# Designing a minibinder for a DUF1795 protein from Schaalia canis

The target is a DUF1795 domain-containing protein from Schaalia canis.

Target sequence: MNNTESLVKVPLPKGWAAVDASEYQGKTQEIVEAIYVGPEAVEDFVANMVVLSTPSIPQNIEEWLQESIQSLVDEIPGFFVVDQQPWASDYYSGALVCGTYIMERTAVTLLRWLLIGETSTFTLDATCATSELSTMTEVFFDVANSCQER

Starting binder sequence: MEEYINLPVPEDEELKEILNAIVDEAYEYFEEEGVEEEEDIEFIEGQVKYLLLRQKEYQSKEELLERIVNVFGQFSEELKEELEELVEEYLQ

Here is the predicted structure of the unmutated complex.
């Protein structure tokens, strides 16, 4: 039994649940710290949040942002970048990218936070069906604003 | 406003006027070209809703409108260019 706490404290919205991240490791150099799933599917897609840690701290947030966007565009067919902005909360500085793509037959939106803390660097990937984005934006932003390093 | 778009209404009257113009132009273009894909409309609606919910975070109306134009024009460079000109005329 290996129950290592995530390096990031993520406040879960009501009805959301943590999922065992151990079987999702190994696809990239990033480490999956946590996976959270929403309570219901919308258009056959369950909203989710994935916290990733990176093995290095970037010296330049803009370079990290552009590399992250390039990876998304290269790896996800049809990925369209809606917006990219600087991000800051009480706990982190960094950037936010919003993009969309088709998952099977469902339009989905990814909000990716690139977060630089004092001791750690993280991404928060929040995904939902695009049709529920207006509702989910507030939920995801509340989480992103409240995330803290452990 | 158009029945295809269920968008939050901006409080800023100039932004509201420009958004209405963008929507009218884009849907006229879609009808003229015979573009009636429901998936494309749903994409645009969701993306624009996100941008409008974030409107207070932008430094200027021009920055926000640039993103909205990119969304409406993501499937047609011709439409994108038309919308860019439309916005430029409003923001002189």
């Amino acid at each position: 039994m290996n129950n290592t706490e995530s390096l990031v404290k993520v406040p879960l919205p009501k009805g959301w649940a943590a999922v065992d991240a151990s079987e999702y490791q190994g696809k990239t150099q990033e480490i999956v710290e946590a996976i959270y799933v929403g309570p219901e599917a919308v258009e056959d897609f369950v909203a989710n949040m994935v916290v990733l840690s990176t093995p290095s701290i970037p010296q330049n947030i803009e370079e990290w942002l552009q590399e992250s966007i390039q990876s998304l565009v290269d790896e996800i067919p049809g990925f369209f970048v809606v917006d990219q902005q600087p991000w800051a909360s009480d706990y982190y500085s960094g950037a936010l990218v919003c993009g969309t793509y088709i998952m099977e037959r469902t339009a989905v939106t990814l909000l990716r936070w690139l977060l630089i803390g004092e001791t750690s660097t993280f991404t928060l990937d929040a995904t939902c069906a695009t049709s529920e984005l207006s509702t989910m934006t507030e939920v995801f932003f509340d989480v992103a604003n409240s995330c803290q390093e452990r | 406003m158009e029945e295809y778009i269920n968008l939050p209404v901006p409080e800023d009257e100039e932004l509201k006027e420009i958004l209405n113009a963008i929507v009218d132009e884009a849907y006229e273009y879609f009808e003229e070209e015979g573009v009636e894909e429901e998936e494309d409309i749903e994409f645009i609606e969701g993306q624009v809703k996100y941008l409008l919910l974030r409107q207070k975070e932008y430094q200027s109306k021009e920055e926000l409108l640039e993103r909205i134009v990119n969304v409406f024009g993501q499937f047609s460079e011709e439409l994108k260019e038309e919308l860019e000109e439309l916005v430029e005329e409003y923001l002189q």

All structures and binding outcomes here are computational predictions, and none has been measured.

## Step 1

Is predicted binding tighter or looser after changing the binder's phenylalanine 43 to methionine and arginine 67 to lysine?

Result: much tighter. In helix 2, Met43 keeps phenylalanine's contacts with the target's Ile102 and Ala107 and adds Thr100, perhaps because a flexible chain fits these strands better than a ring. In helix 3, Lys67 preserves the salt bridge to target Asp83. The binder's Glu37 and Glu39 also gain salt bridges to target Arg105. Neither substitution can be credited alone, and both enter the working design.

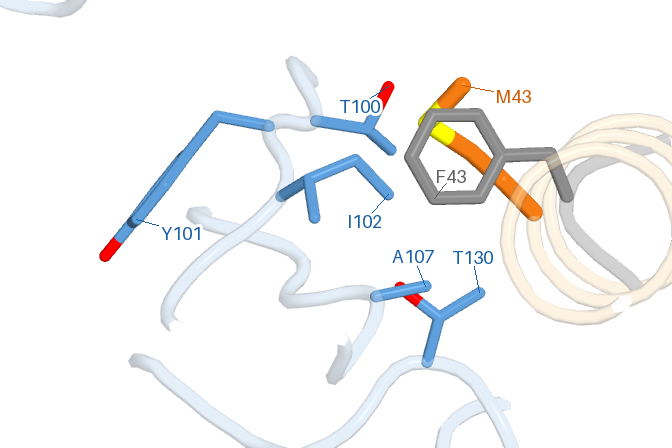
Phenylalanine 43 to methionine near target Thr100, Ile102 and Ala107, with the old side chain gray, the new one orange and target residues blue. Dashes in these pictures mark polar contacts in a single prediction; a bond that most other predictions lack is treated as absent in the text.

## Step 2

Do glutamine 47 to threonine and tyrosine 90 to phenylalanine give better predicted affinity than the working design has?

Result: yes, better. The shorter Thr47, in helix 2, gives up a hydrogen bond to target Thr100 but stays against Val82, a suitable neighbor for its methyl group. The binder's Tyr50 regains a contact with target Thr137 that it lost in step 1. Position 90, in helix 4, makes no lasting target contact either way. Both substitutions carry forward.

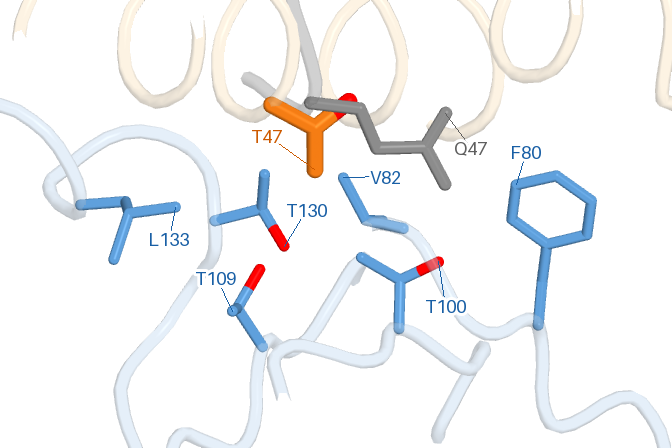
Glutamine 47 to threonine near target Val82 and Thr100.

## Step 3

Would glutamate 39 to proline with lysine 67 to arginine make a stronger or weaker candidate for binding?

Result: much weaker, the prediction suggests. Arg67 contacts target Asp83 just as lysine does, so suspicion falls on Pro39. It loses glutamate's hold on target Ile102 and Arg105, and proline can disturb a helix. The binder's Glu37 loses its salt bridge too.

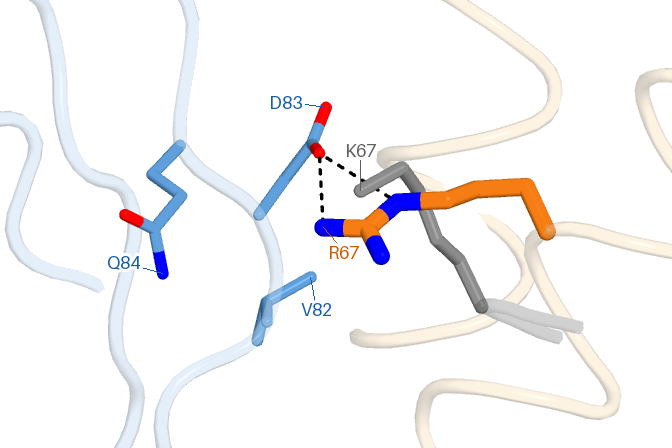
Lysine 67 to arginine beside target Asp83.

## Step 4

Are glutamate 39 to tryptophan, aspartate 40 to isoleucine, methionine 43 to asparagine and tyrosine 58 to lysine likely to strengthen binding?

Result: no, they probably weaken it greatly. The binder shifts position. Trp39 touches target Ile102 but cannot form a salt bridge with Arg105, and the short Asn43 only grazes the patch methionine covers. Ile40 and Lys58 find no stable partners, and the loop's Tyr58 hydrogen bond to target Asp83 is gone.

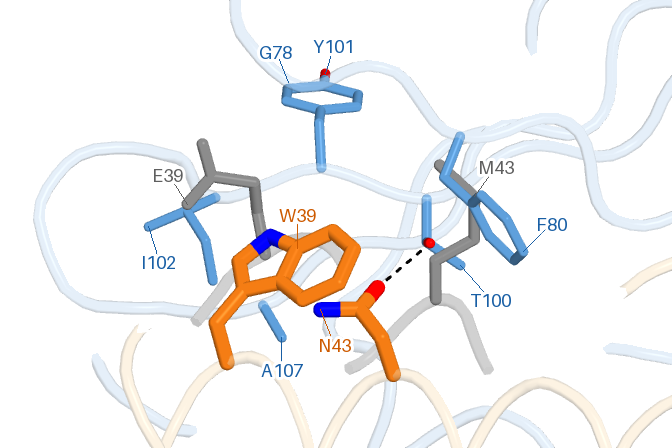
Glutamate 39 to tryptophan and methionine 43 to asparagine near target Thr100, Ile102 and Ala107, with the old binder laid onto the new pose.

## Step 5

Should we expect tighter or looser binding from methionine 43 to tyrosine and glutamine 74 to glycine?

Result: looser. Of methionine's partners on the target, Thr100, Tyr101, Ile102 and Ala107, the rigid Tyr43 retains only Thr100. In helix 3, Gly74 has no side chain to lay against target Phe80. Either loss could account for the decline.

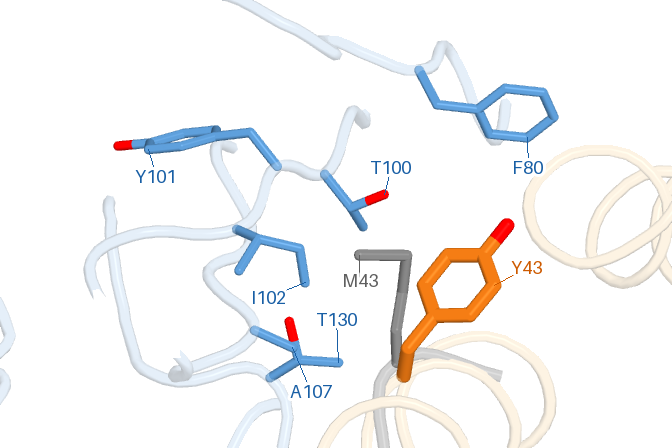
Methionine 43 to tyrosine near target Thr100, Tyr101, Ile102 and Ala107.

## Step 6

Do methionine 43 to isoleucine and leucine 51 to glutamate improve computed affinity?

Result: no, it is far poorer. No reliable binding arrangement emerges, so explanations are tentative. Leu51, in helix 2, lies against target Val82 and Asp83, where glutamate would put one negative charge beside another. The branched Ile43 may also lack methionine's reach.

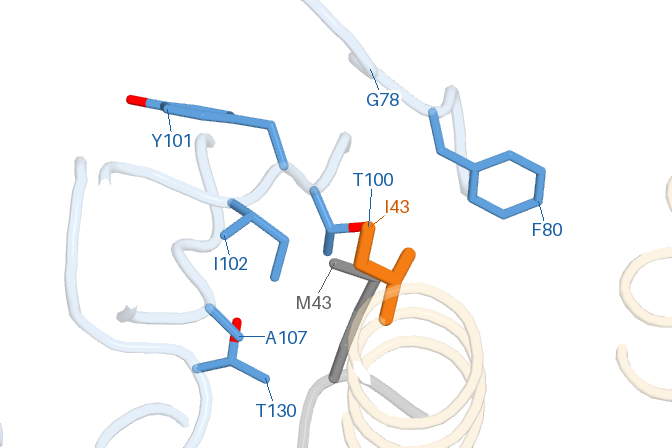
Methionine 43 to isoleucine near target Thr100, Ile102 and Ala107.

## Step 7

Is a variant with tyrosine 50 to isoleucine and glutamine 74 to methionine predicted to be a stronger or weaker binder?

Result: far weaker, it seems, with no dependable placement on the target. Tyr50 reaches from helix 2 to the target's Cys98 and Leu111 on the strands and Leu133, Thr137 and Phe141 on a helix. Isoleucine is probably too short to span this largely nonpolar pocket, though replacing Gln74 beside target Phe80 may contribute.

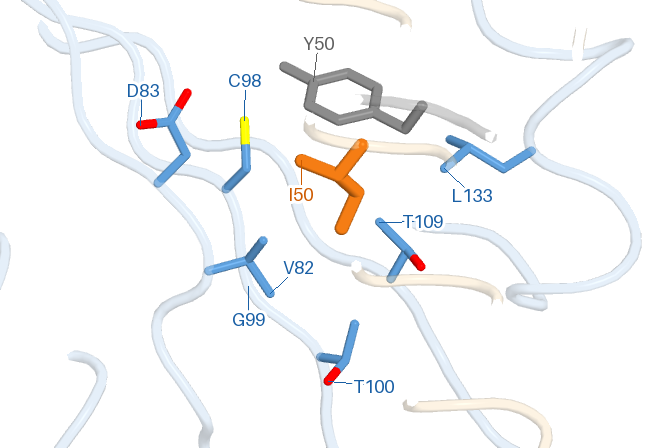
Tyrosine 50 to isoleucine near target Cys98 and Leu133.

## Step 8

Are glutamate 39 to proline, tyrosine 50 to arginine, glutamate 57 to glycine and valine 71 to isoleucine likely to strengthen binding?

Result: no, a large weakening is predicted, and the docking is uncertain. Arg50 would bring charge into the nonpolar pocket, while Pro39 removes a partner for target Arg105. Glu57 and Val71 make only marginal contacts to begin with, though glycine could destabilize helix 2.

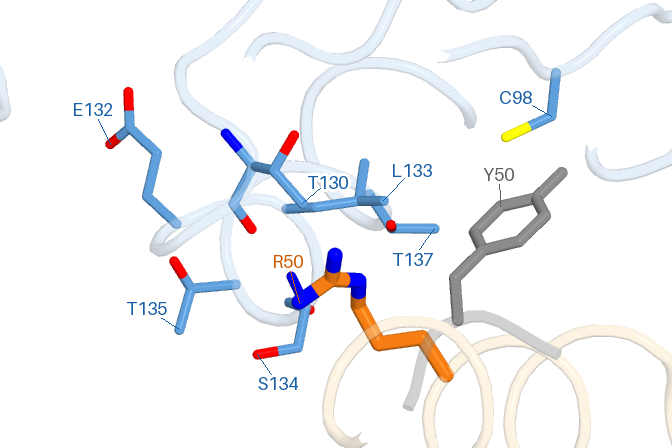
Tyrosine 50 to arginine near target Cys98, Leu133 and Thr137, with the variant laid onto the earlier pose.

## Step 9

Is modelled binding tighter or looser after glutamate 37 to aspartate, glutamate 39 to phenylalanine, glutamate 57 to aspartate and valine 71 to isoleucine?

Result: much looser. Both salt bridges to target Arg105 disappear: Asp37, in a loop, keeps its charge but may be too short, and Phe39 has none. Phe39 and Ile71 settle against target Phe80, apparently without compensating. Asp57 only brushes target Gln85, as glutamate does.

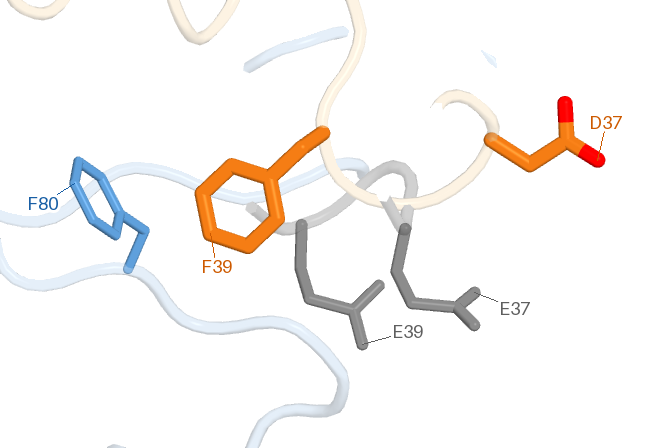
Glutamate 39 to phenylalanine and glutamate 37 to aspartate with target Phe80, the old binder laid onto the new pose.

## Step 10

Do aspartate 40 to arginine and glycine 46 to alanine give better predicted affinity?

Result: no, poorer. Gly46, in helix 2, lightly touches target Thr130 and Leu133, whereas Ala46 meets Thr100 with the binder repositioned. The added methyl may crowd a close approach. Arg40 finds no steady partner, and its positive charge may be unwelcome near target Arg105, which loses contacts with the binder's Glu37 and Glu39.

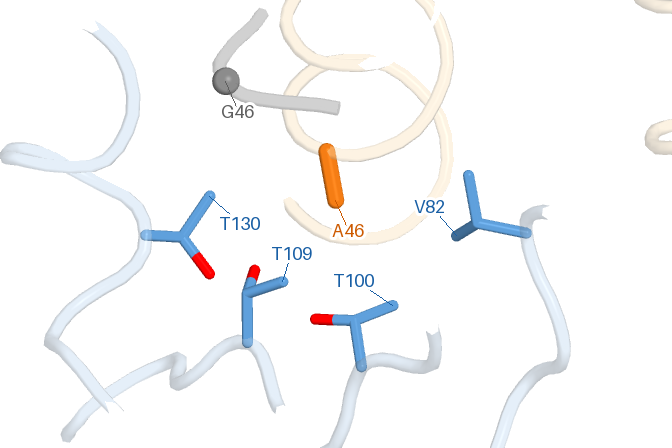
Glycine 46 to alanine near target Thr100 and Thr130.

## Step 11

Would leucine 53 to methionine with glutamate 57 to phenylalanine make a stronger or weaker candidate?

Result: much weaker, by prediction. Met53, in helix 2, extends leucine's contact with target Ser134 to Leu133 and Thr137, while Phe57 hardly reaches Gln85. The binder's Tyr50 loses target Thr137 and Phe141, and its Lys49 loses Ser134. Methionine may be displacing its neighbors, but this exchange does not clearly explain so large a drop.

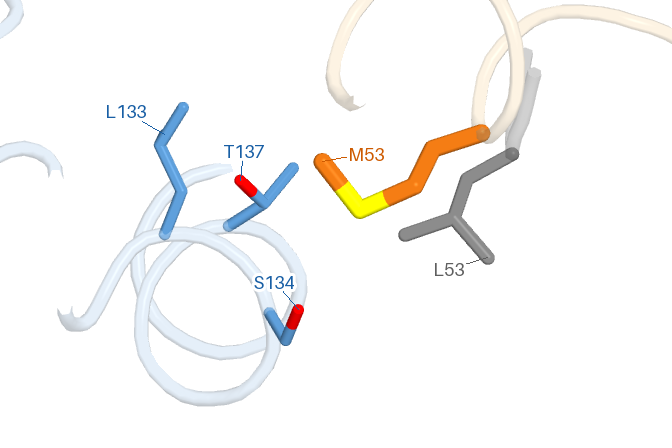
Leucine 53 to methionine against target Leu133, Ser134 and Thr137.

## Step 12

Are aspartate 40 to glutamine and glutamate 57 to asparagine likely to strengthen binding?

Result: no, they probably weaken it. Asn57 gains a hydrogen bond to target Gln85, and Gln40 remains at the edge of target Ile102. However, the binder's Glu37 loses target Arg105 and its Tyr50 loses Leu133, which may outweigh a new bond at the rim.

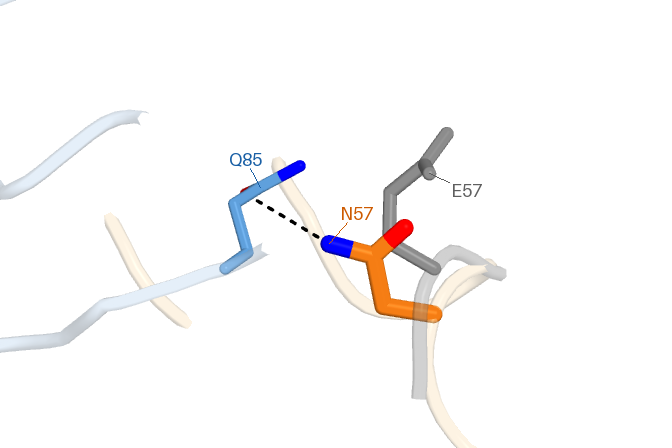
Glutamate 57 to asparagine beside target Gln85.

## Step 13

Is predicted binding tighter or looser after glutamate 42 to aspartate, methionine 43 to glutamine, tyrosine 58 to phenylalanine and glutamine 74 to leucine?

Result: tighter. Gln43, similar in length to methionine, still covers target Thr100, Ile102 and Ala107 and adds a hydrogen bond to Thr100. Leu74 offers target Phe80 a fully nonpolar partner. Phe58 stays against target Asp83 without tyrosine's hydrogen bond, and Asp42 remains near the like-charged target Glu43.

The gain comes even though the binder's Tyr50 loses target Thr137 and Phe141. No single substitution can claim it, and all four join the working design.

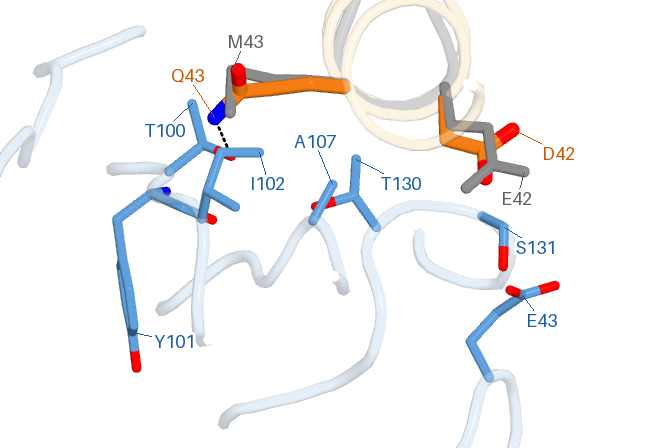
Methionine 43 to glutamine and glutamate 42 to aspartate near target Glu43, Thr100, Ile102 and Ala107.

## Step 14

Do glycine 46 to aspartate and tyrosine 50 to glutamate improve computed affinity?

Result: no, it is far poorer, and the binder has no convincing placement. Glu50 trades the ring against target Cys98, Leu111 and Leu133 for a charge that is costly to bury. Asp46 adds bulk and another charge where glycine probably has little room.

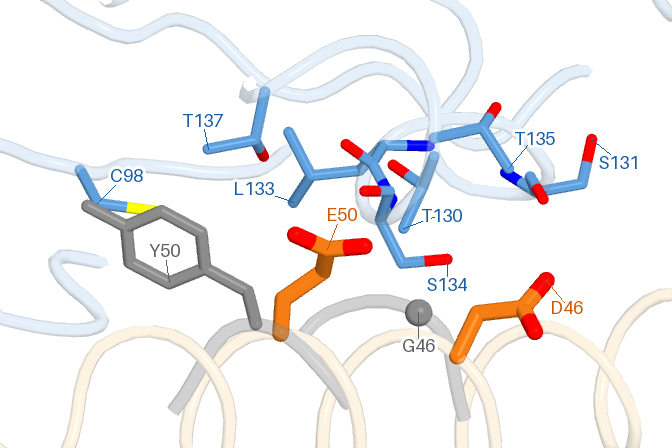
Tyrosine 50 to glutamate and glycine 46 to aspartate near target Cys98, Thr130 and Leu133, with the variant laid onto the earlier pose.

## Step 15

Would lysine 49 to glutamate, tyrosine 50 to histidine, leucine 51 to phenylalanine and lysine 67 to tyrosine make a stronger or weaker candidate?

Result: far weaker, it seems, with no trustworthy complex predicted. His50 is smaller and more polar than tyrosine, Phe51 may crowd target Val82, and Tyr67 cannot keep the salt bridge to target Asp83. Glu49 reverses the charge beside target Ser134. Any of these could contribute.

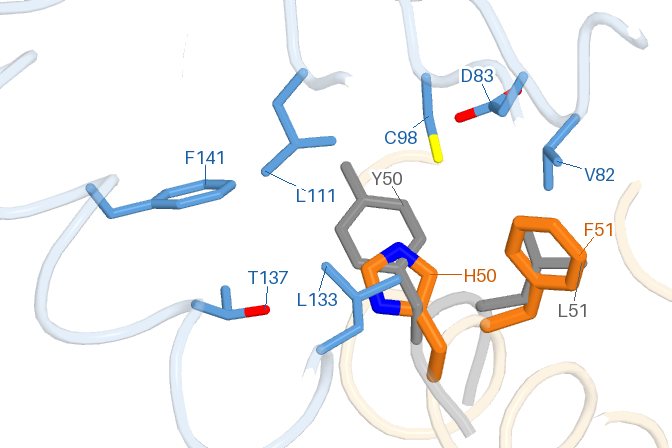
Tyrosine 50 to histidine and leucine 51 to phenylalanine near target Val82, Cys98 and Leu133, with the variant laid onto the earlier pose.

## Step 16

Are tyrosine 50 to tryptophan, arginine 54 to isoleucine, valine 71 to methionine and leucine 74 to aspartate likely to strengthen binding?

Result: no, they probably weaken it greatly, leaving the binder's position unresolved. Trp50 may be too bulky for the pocket, and Ile54 may not reach target Phe141 as arginine does. Asp74 would set a charge against target Phe80, near the enlarged Met71.

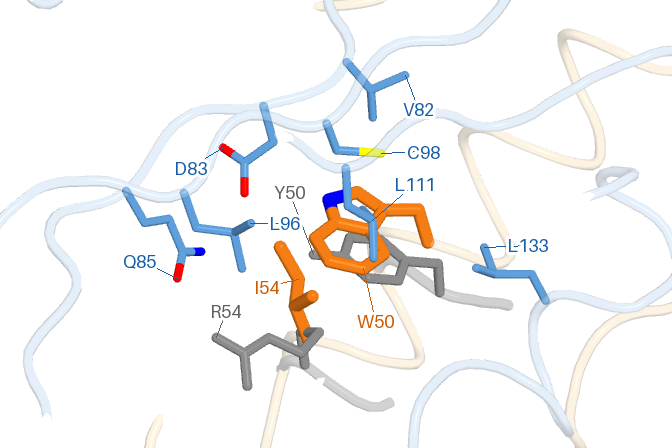
Tyrosine 50 to tryptophan and arginine 54 to isoleucine near target Gln85, Cys98, Leu111 and Leu133.

## Step 17

Should we expect tighter or looser binding from aspartate 40 to serine and asparagine 70 to arginine?

Result: much looser, with no reliable docking. Asp40 only skims target Ile102, and Asn70, in helix 3, only skims target Phe80. Such light contacts do not explain the result.

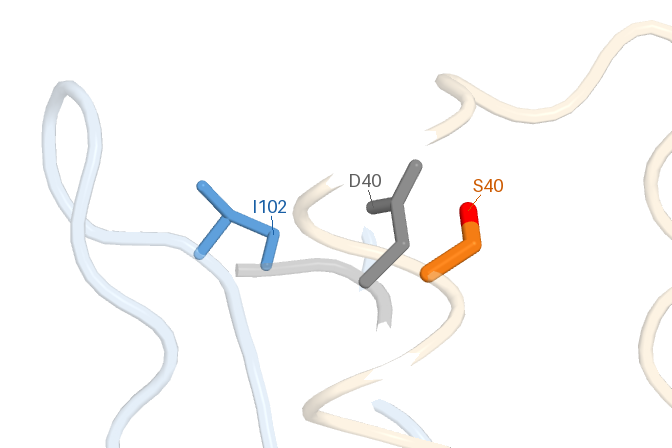
Aspartate 40 to serine near target Ile102.

## Step 18

Do glutamate 39 to tryptophan, arginine 54 to lysine, glutamate 57 to histidine and leucine 74 to isoleucine give better predicted affinity?

Result: no, far poorer. The binder shifts, and Trp39 lies against target Phe80 instead of Ile102, Arg105 and Thr106. Lys54 gains a salt bridge to target Asp83 and a hydrogen bond to Gln85, but His57 and Ile74 have no lasting contacts. The binder's Glu37 salt bridge and Gln43 hydrogen bond both vanish, probably outweighing the gains.

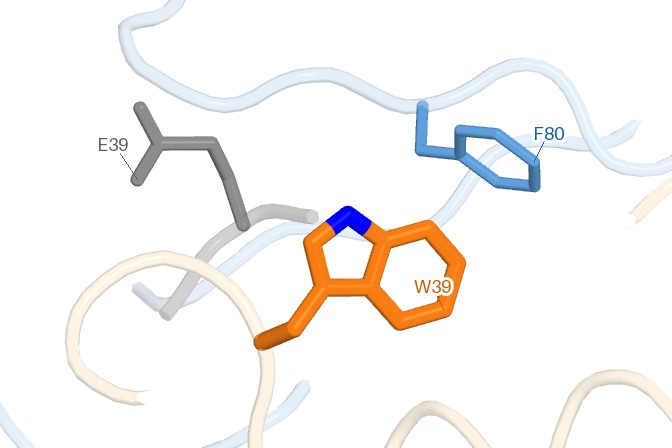
Glutamate 39 to tryptophan beside target Phe80, with the old binder laid onto the new pose.

## What this target wants

The best design comes from step 13. It has a confidently modelled interface and is predicted to bind far better than the start, carrying Asp42, Gln43, Thr47, Phe58, Lys67, Leu74 and Phe90.

Final binder sequence: MEEYINLPVPEDEELKEILNAIVDEAYEYFEEEGVEEEEDIDQIEGTVKYLLLRQKEFQSKEELLEKIVNVFGLFSEELKEELEELVEEFLQ

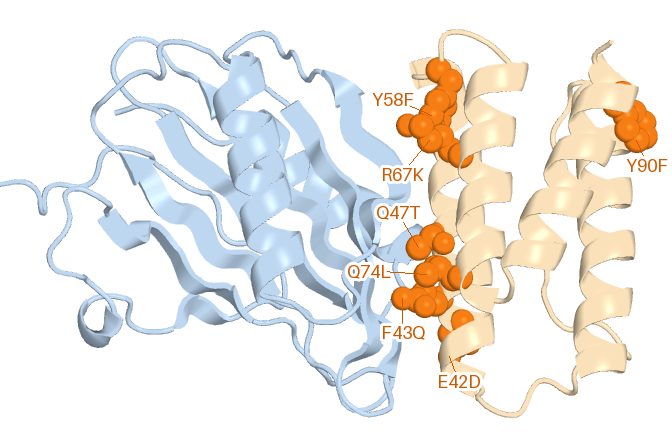
The final complex, with the target pale blue, the binder pale orange and side chains that differ from the start as orange spheres.

Because substitutions came in groups, individual preferences are inferences. The predictions favor an interface built on the binder's helix 2, with Tyr50 against target Cys98, Leu111 and Leu133. Every variant replacing that tyrosine loses its reliable placement. Position 43 suits a long, unbranched side chain, glutamine or methionine, across target Thr100, Ile102 and Ala107. Thr47 and Leu51 cover target Val82, while Leu53 and Arg54 meet the target's helix, and position 46 appears best left as glycine.

Around this center, the predictions favor glutamates at 37 and 39 facing target Arg105, a positive residue at 67 and an aromatic ring at 58 beside target Asp83, and leucine at 74 against target Phe80. They argue against charge on the nonpolar patches, proline or large rings at 39, and new contacts at the rim that come at the expense of the Arg105 pairing.